# Nanobody mutations against the Pam3 baseplate plug gp18

This site posed two chemical problems at once: covering a loop rich in aromatic and aliphatic side chains, and accommodating an acidic chain end that is costly to strip of water. The target was the cyanophage baseplate Pam3 plug gp18 domain-containing protein. All structures and binding effects here were computed and would need testing at the bench.

Target sequence: MIYITVPDENDSLSQITINETDYNIRFTYNECYDYWSFGLYNSDEEPVVAMTRIVPNFPLFHFYSGGSLPDGVFGCISDTEKVGREAFNEGTAEFVFIPSDEMDE

Starting nanobody: QVQLVESGGGLVQAGGSLRLSCAASGSISSDAILGWYRQAPGKQRDFLAVIFSNGKKLYADSVKGRFTISRDNAKNTAYLQMNSLKVEDTAVYYCAAMVDYREGDKYWGQGTQVTVSS

This is the structural model for those sequences.
């Protein structure tokens, strides 16, 4: 399980490395509706995961498409049903990537 | 539009076993992610297990080795086999489905009570 830092910004773009492949991850916070979203971009700045709402207490969600996606799932582990603006800063929520080889068959 | 119906809950002695079923109906695709959660009185809903359409599974550490999730894709039904039950497993058990992760649509069943007595 890989823990991913969510910057303390309403719109951020960070570099992450998954299985020796570099990606850019974008986090946005919607102040009007009080939710976070993430998106993933390859090194050519092409989207590989469209901006997707972060939903807690179902820690795994992903979209399978071609070979461009990292082999695993992203998720949000949360103590609460609501992932508010401060949730990642306070540690009540954690954004994670779970590689496929860490899953049972 | 999607309905989830849990069954198989009840009263069981510690060390016993139960098998829960979750039948999904409505407009649900075979690609849906199915999962099991539980909520004890006065506590938040806890993650237990999920199963993906390709058969990959994830378990919470607290139940790994005791609980087994499975699915029948033809019936869109998930199962939770619970072995070596403990009093602390007493809770309402909920089935959940995520049918479109891009929109964050989660569907919950009504829950089924599991009570483990010593």
């Amino acid at each position: 399980m890989i823990y991913i830092t969510v910057p303390d910004e309403n719109d951020s773009l960070s570099q992450i490395t998954i299985n020796e492949t570099d990606y850019n991850i974008r986090f946005t916070y919607n102040e009007c509706y009080d939710y976070w979203s993430f998106g993933l971009y390859n090194s050519d700045e092409e989207p590989v995961v469209a901006m997707t709402r972060i939903v807690p207490n179902f820690p795994l969600f992903h979209f399978y498409s071609g070979g461009s996606l990292p082999d695993g799932v992203f998720g949000c582990i949360s103590d609460t049903e609501k992932v508010g603006r401060e949730a990642f800063n306070e540690g009540t929520a954690e954004f994670v990537f779970i590689p496929s080889d860490e899953m049972d068959e | 539009q999607v309905q989830l119906v849990e069954s198989g809950g009840g009263l069981v002695q510690a060390g016993g076993s139960l098998r829960l079923s979750c039948a999904a109906s409505g407009s649900i695709s075979s690609d849906a992610i199915l999962g099991w959660y539980r909520q004890a009185p006065g506590k938040q809903r806890d993650f237990l297990a999920v199963i993906f359409s390709n058969g990959k599974k994830l378990y919470a550490d607290s139940v790994k080795g005791r609980f087994t999730i499975s699915r029948d894709n033809a019936k869109n039904t998930a199962y939770l086999q619970m072995n070596s039950l403990k009093v602390e497993d007493t809770a309402v058990y909920y089935c959940a489905a995520m049918v479109d992760y891009r929109e964050g649509d989660k569907y919950w069943g009504q829950g089924t009570q599991v009570t483990v007595s010593s």

Numbering runs sequentially along each chain, without an antibody scheme. Every mutation was in the nanobody, and each variant was built on and compared with the running best, initially the starting design.

## p.Gly35Asp

Gly35 in CDR1 had no steady target contact. With aspartate there, the modelled complex seemed more loosely bound. No reliable pose emerged, perhaps because a charge sat poorly near the target's hydrophobic loop.

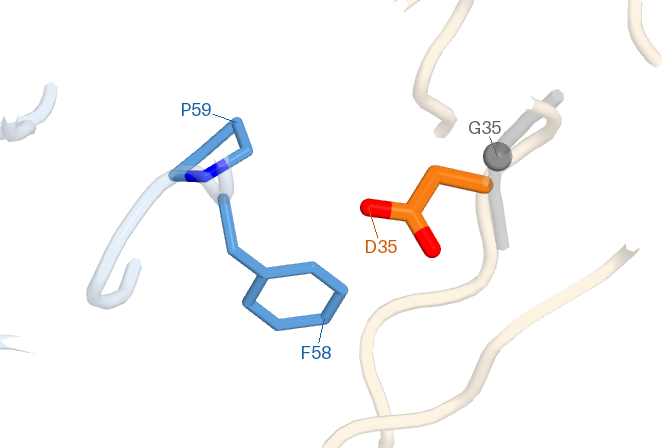
The p.Gly35Asp site with target Phe58 and Pro59, showing the old side chain in gray, the new in orange and target residues in blue. The close-ups each come from a single predicted structure, whose polar contacts are dashed; only those that persist from model to model count as bonds in the text.

## p.Lys56Ile

Lys56 in CDR2 lay against target Met103 and Glu105, forming a salt bridge with the latter. Isoleucine appeared to impair predicted binding severely. The pose became uncertain, plausibly because a neutral side chain could not pair with the acidic tail.

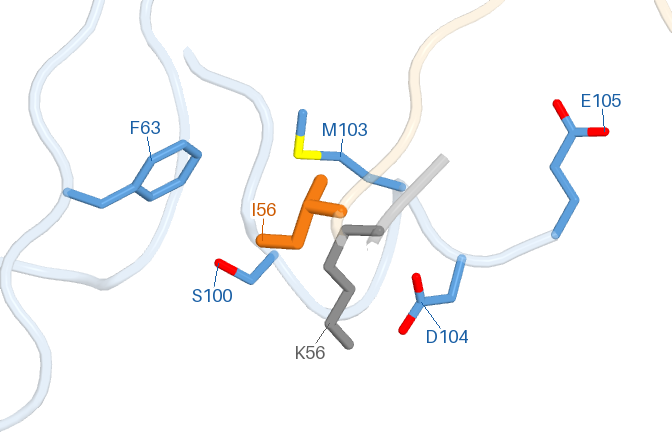
The p.Lys56Ile site with target Met103, Asp104 and Glu105.

## p.Phe52Val, p.Tyr59Phe and p.Tyr101Lys

In CDR2, Phe52 touched target Leu60, Val73 and Met103, and Tyr59 touched target Asp104; in CDR3, Tyr101 met target Phe61 and His62. This variant was predicted to stick far less tightly. Its placement was unresolved. Losing two aromatic rings may have mattered, but no mutation was isolated.

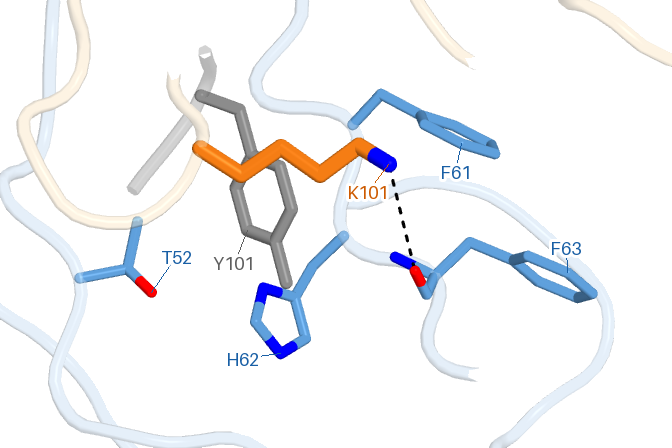
The p.Tyr101Lys site with target Phe61, His62 and Phe63.

## p.Phe52Trp, p.Gly55Phe and p.Lys106Glu

Phe52 sat against target Leu60, Val73 and Met103, while Gly55 grazed the tail. CDR3's Lys106 touched target Val55 and Phe58 and hydrogen-bonded to the target's Pro56 backbone. Under these mutations, computed affinity moved sharply downward. No dependable pose remained; crowding in CDR2 and the charge reversal were both possible causes.

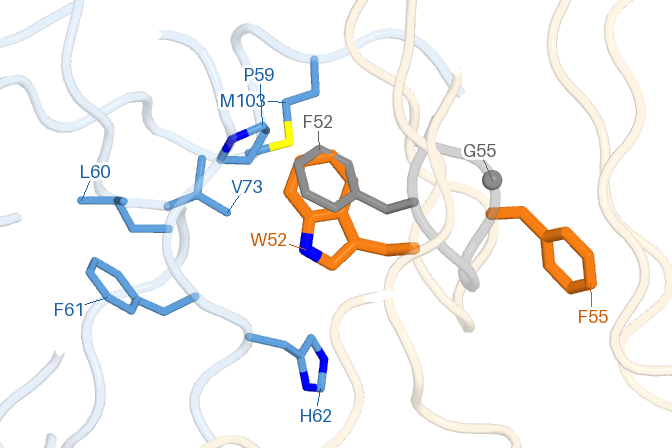
The p.Phe52Trp and p.Gly55Phe sites with target Leu60, Val73 and Met103.

## p.Tyr101Met and p.Arg102Tyr

Tyr101 rested on target Phe61 and His62, whereas Arg102 only brushed target Ala50, Thr52 and Arg53. With this pair, the modelled complex seemed more loosely bound. The nanobody could not be placed reliably, so contacts did not show which mutation was responsible.

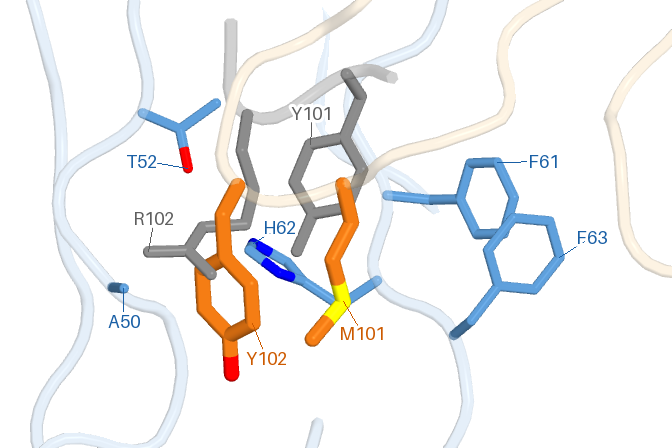
The p.Tyr101Met and p.Arg102Tyr sites with target Ala50, Thr52 and Phe61.

## p.Tyr101Trp and p.Lys106Ser

Tyr101 and Lys106 both met the target's hydrophobic loop, at Phe61 and Phe58 among other residues. The substitutions appeared to impair computed binding. The pose was doubtful. Tryptophan may have been too bulky, or serine too short to reach the loop.

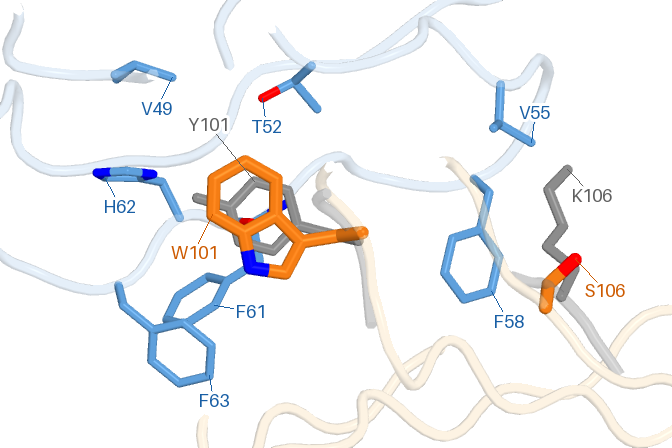
The p.Tyr101Trp and p.Lys106Ser sites with target Val55, Phe58 and Phe61.

## p.Asn54Leu

Asn54 in CDR2 had no lasting target contact. Leucine probably made the nanobody stick less tightly in the prediction. No settled pose emerged, and the contacts offered no explanation.

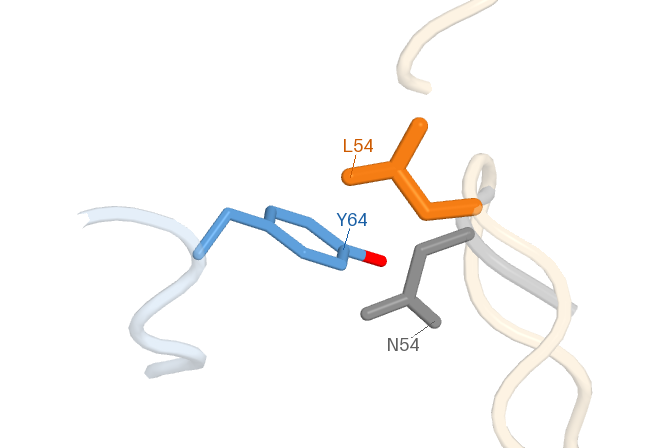
The p.Asn54Leu site with target Tyr64.

## p.Asn54Ser and p.Gly104Leu

Neither Asn54 nor CDR3's Gly104 touched the target consistently. Under these mutations, predicted affinity fell steeply. The binding geometry was unclear. Asparagine and glycine both tolerate unusual backbone angles, so loop shape may have suffered.

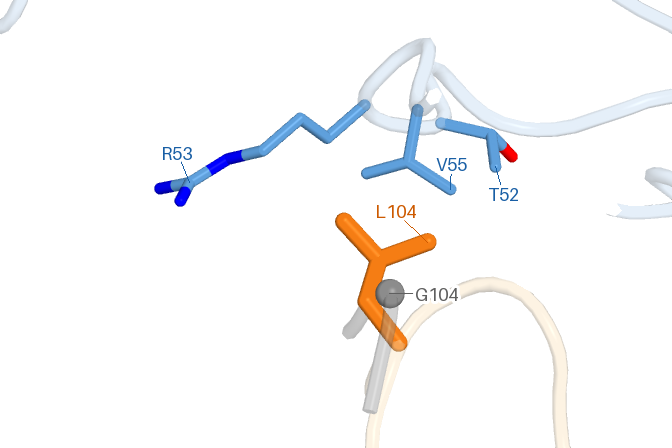
The p.Gly104Leu site with target Thr52, Arg53 and Val55.

## p.Ile33Val and p.Gly35Phe

In CDR1, Ile33 leaned on target Phe58, while Gly35 had no regular partner. With both replaced, the modelled complex seemed much more loosely bound. It lacked a trustworthy pose. Like aspartate earlier, phenylalanine may have found too little room at position 35, though valine could also have contributed.

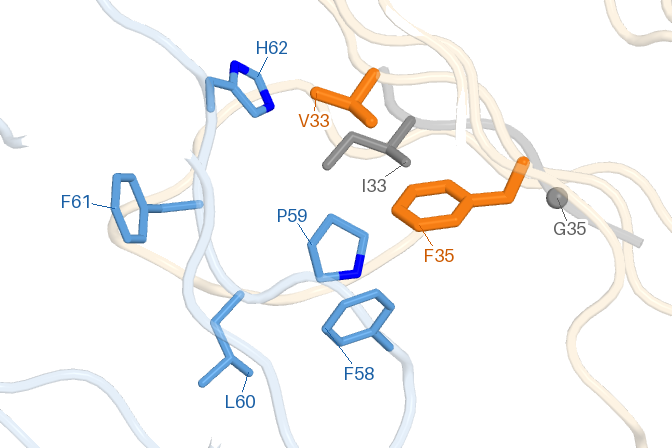
The p.Ile33Val and p.Gly35Phe sites with target Phe58, Pro59 and Leu60.

## p.Lys56Tyr and p.Tyr101Gln

Lys56 paired with target Glu105, and Tyr101 covered target Phe61 and His62. These substitutions appeared to impair predicted binding greatly. No convincing arrangement was found. The outcome fitted a need for positive charge at position 56, although a ring was lost at 101 too.

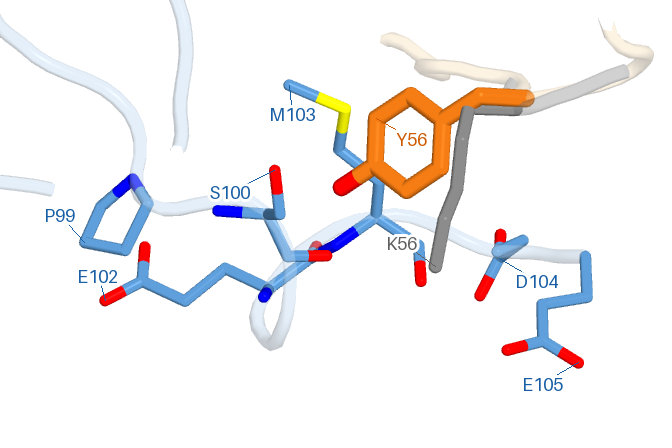
The p.Lys56Tyr site, overlaid on the earlier design's pose, with target Met103, Asp104 and Glu105.

## p.Arg102Tyr and p.Lys106Ile

Arg102 skimmed target Ala50, Thr52 and Arg53; Lys106 contacted target Val55, Pro56 and Phe58. This variant was predicted to stick more tightly and became the running best.

Tyr102 settled against target Ala50 and formed a backbone-to-backbone hydrogen bond with target Arg53, while Ile106 met target Phe58. Elsewhere, Ile33 and Phe52 gained target Pro59 and Asn54 reached target Tyr64. Framework Phe47 lost target Pro59, and Tyr37 lost its hydrogen bond to the target's Phe58 backbone. Removing positive charge near target Arg53 and adding nonpolar surface may both have helped.

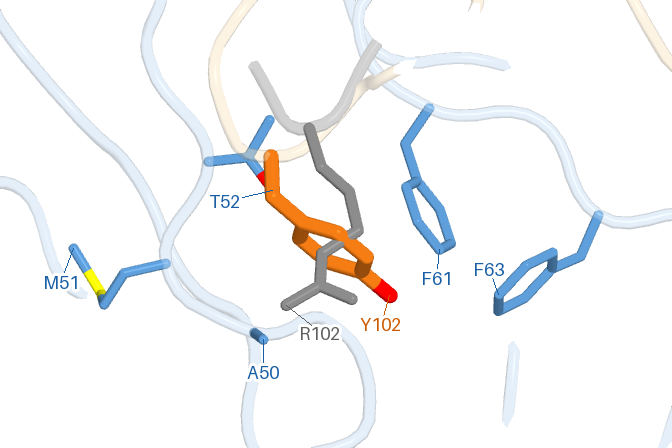
The p.Arg102Tyr site with target Ala50, Met51 and Thr52.

## p.Tyr101Met

In the new running best, Tyr101 touched target Phe61. Under methionine, computed affinity moved downward. Met101 kept that contact, but Tyr102 lost its backbone bond to target Arg53, suggesting that the tyrosine at 101 helped position CDR3. This mutation may also have handicapped its earlier pairing with p.Arg102Tyr.

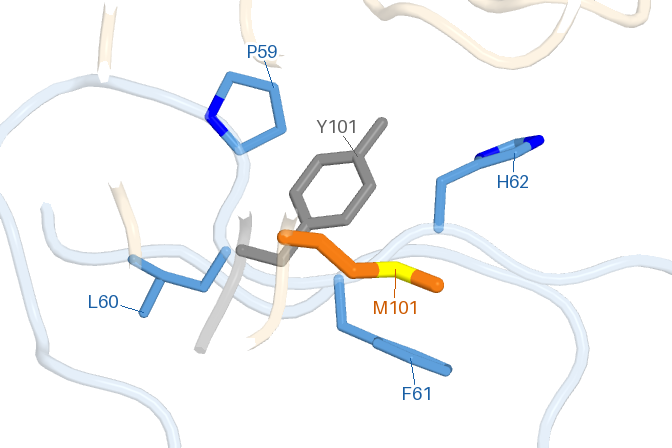
The p.Tyr101Met site with target Leu60, Phe61 and His62.

## p.Val50Ala and p.Lys57Arg

In CDR2, Val50 touched target Pro59. Lys57 lay along target Asp104 and Glu105, bonding backbone to backbone with Asp104. With these mutations, the modelled complex seemed far more loosely bound. The pose was indeterminate despite the retained charge; either alanine's smaller surface or arginine's broader tip might have been responsible.

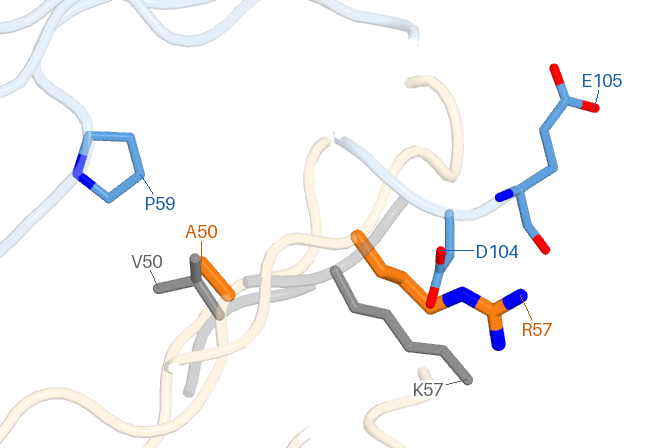
The p.Val50Ala and p.Lys57Arg sites with target Pro59, Asp104 and Glu105.

## p.Lys57Thr

Lys57 ran beside target Asp104 and Glu105. Threonine alone appeared to impair computed binding severely. No credible pose survived. Although the hydrogen bond had used the backbone, lysine's long, slender, charged side chain apparently mattered as well.

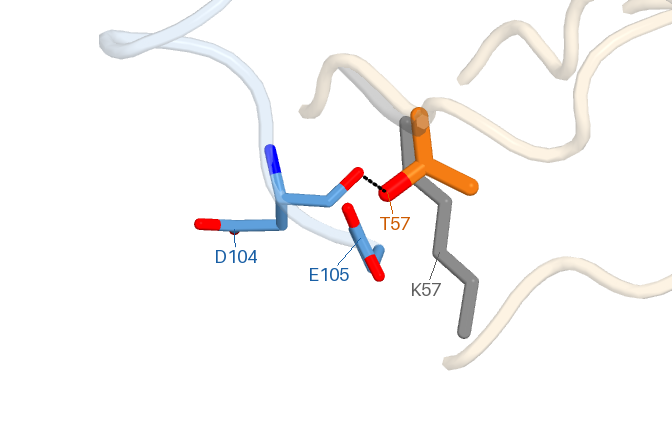
The p.Lys57Thr site with target Asp104 and Glu105.

## p.Tyr101Asp

Tyr101 rested against target Phe61. Aspartate was predicted to make the nanobody stick far less tightly. Its orientation became uncertain. A short acid seemed a poorer partner for this aromatic surface than methionine, which had at least preserved the contact.

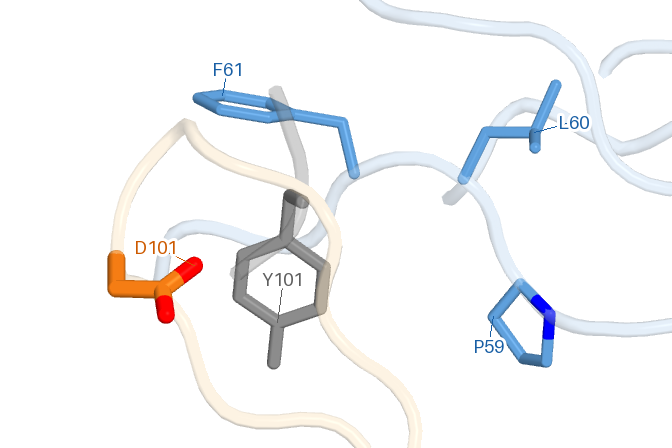
The p.Tyr101Asp site, overlaid on the earlier design's pose, with target Pro59, Leu60 and Phe61.

## p.Ile33Val, p.Lys57Val and p.Ala96Ser

Ile33 now touched target Phe58, Pro59 and His62, Lys57 held the target's tail, and CDR3's Ala96 grazed target Phe58. Under these mutations, predicted affinity dropped sharply. The complex had no well-defined pose. Given the threonine result, losing Lys57 could have been enough, but the other mutations were not cleared.

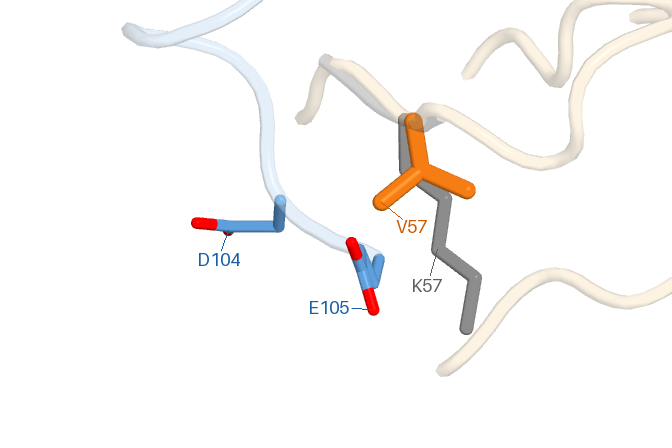
The p.Lys57Val site with target Asp104 and Glu105.

## p.Ile33Thr, p.Tyr102Gln and p.Asp105Leu

Ile33 contacted target Phe58, Pro59 and His62, Tyr102 engaged target Ala50 and Arg53, and CDR3's Asp105 had no steady partner. With all three replaced, the modelled complex seemed more tightly bound, and this variant became the running best.

Thr33 kept only target Phe58, Gln102 retained the backbone bond to target Arg53, and Leu105 made no consistent contact. Tyr101 gained target Leu60 and its own backbone bond to target Arg53, while Phe52 lost target His62 and Asn54 lost target Tyr64. Better seating of CDR3 may have outweighed those losses, though no single mutation could be credited.

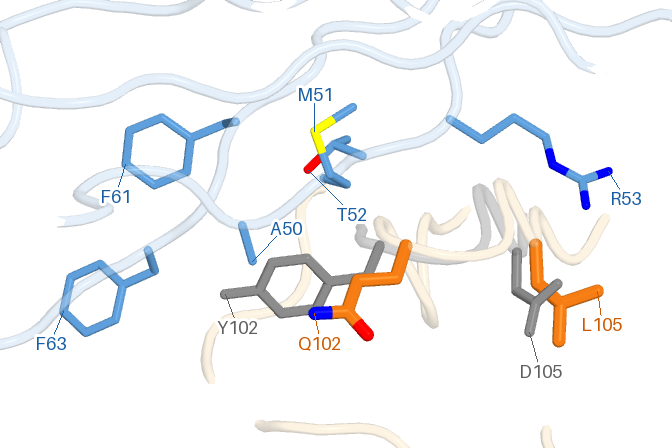
The p.Tyr102Gln and p.Asp105Leu sites with target Ala50, Thr52 and Arg53.

## p.Ile106Met

Ile106 lay against target Val55 and Phe58. Methionine appeared to enhance predicted binding and was carried forward. Met106 touched only target Phe58, while Lys56 gained target Ser100. The flexible, unbranched side chain may have fitted the ring better, but the contacts did not fully explain the gain.

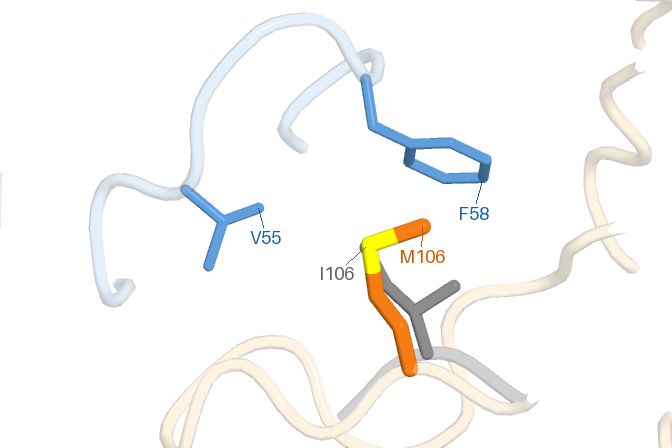
The p.Ile106Met site with target Val55 and Phe58.

## What the predictions favored

The overall best design carried p.Ile33Thr, p.Arg102Gln, p.Asp105Leu and p.Lys106Met relative to the start. It was predicted to bind far better, with a confidently modelled interface.

Final nanobody: QVQLVESGGGLVQAGGSLRLSCAASGSISSDATLGWYRQAPGKQRDFLAVIFSNGKKLYADSVKGRFTISRDNAKNTAYLQMNSLKVEDTAVYYCAAMVDYQEGLMYWGQGTQVTVSS

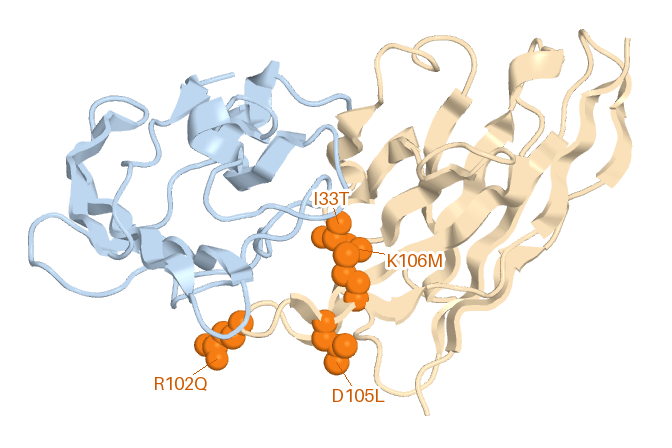
The whole final complex, with the target in pale blue, the nanobody in pale orange and side chains differing from the start as orange spheres.

The predictions favored a largely nonpolar surround for target Phe58, supplied by nanobody Thr33, Tyr37, Val50, Met98 and Met106, with methionine preferred over isoleucine at 106. Nanobody Phe52 and Leu58 extended the hydrophobic surface to target Met103. Tyrosine was favored at nanobody position 101, covering target Leu60, Phe61 and His62. Target Arg53 was held by backbone bonds from nanobody residues 101 to 103 and a salt bridge with nanobody Glu103; position 102 needed no ring.

At the target's acidic tail, the predictions favored lysines: nanobody Lys56 paired with target Glu105, Lys57 lay along target Asp104, and framework Lys64 formed a salt bridge with that aspartate. They argued against removing the charge at nanobody positions 56 or 57, replacing Tyr101 or putting an acid at 35. Other changes to the nanobody's glycines, Phe52 or Asn54 also looked unfavorable, though that evidence was tentative or came from combined mutations.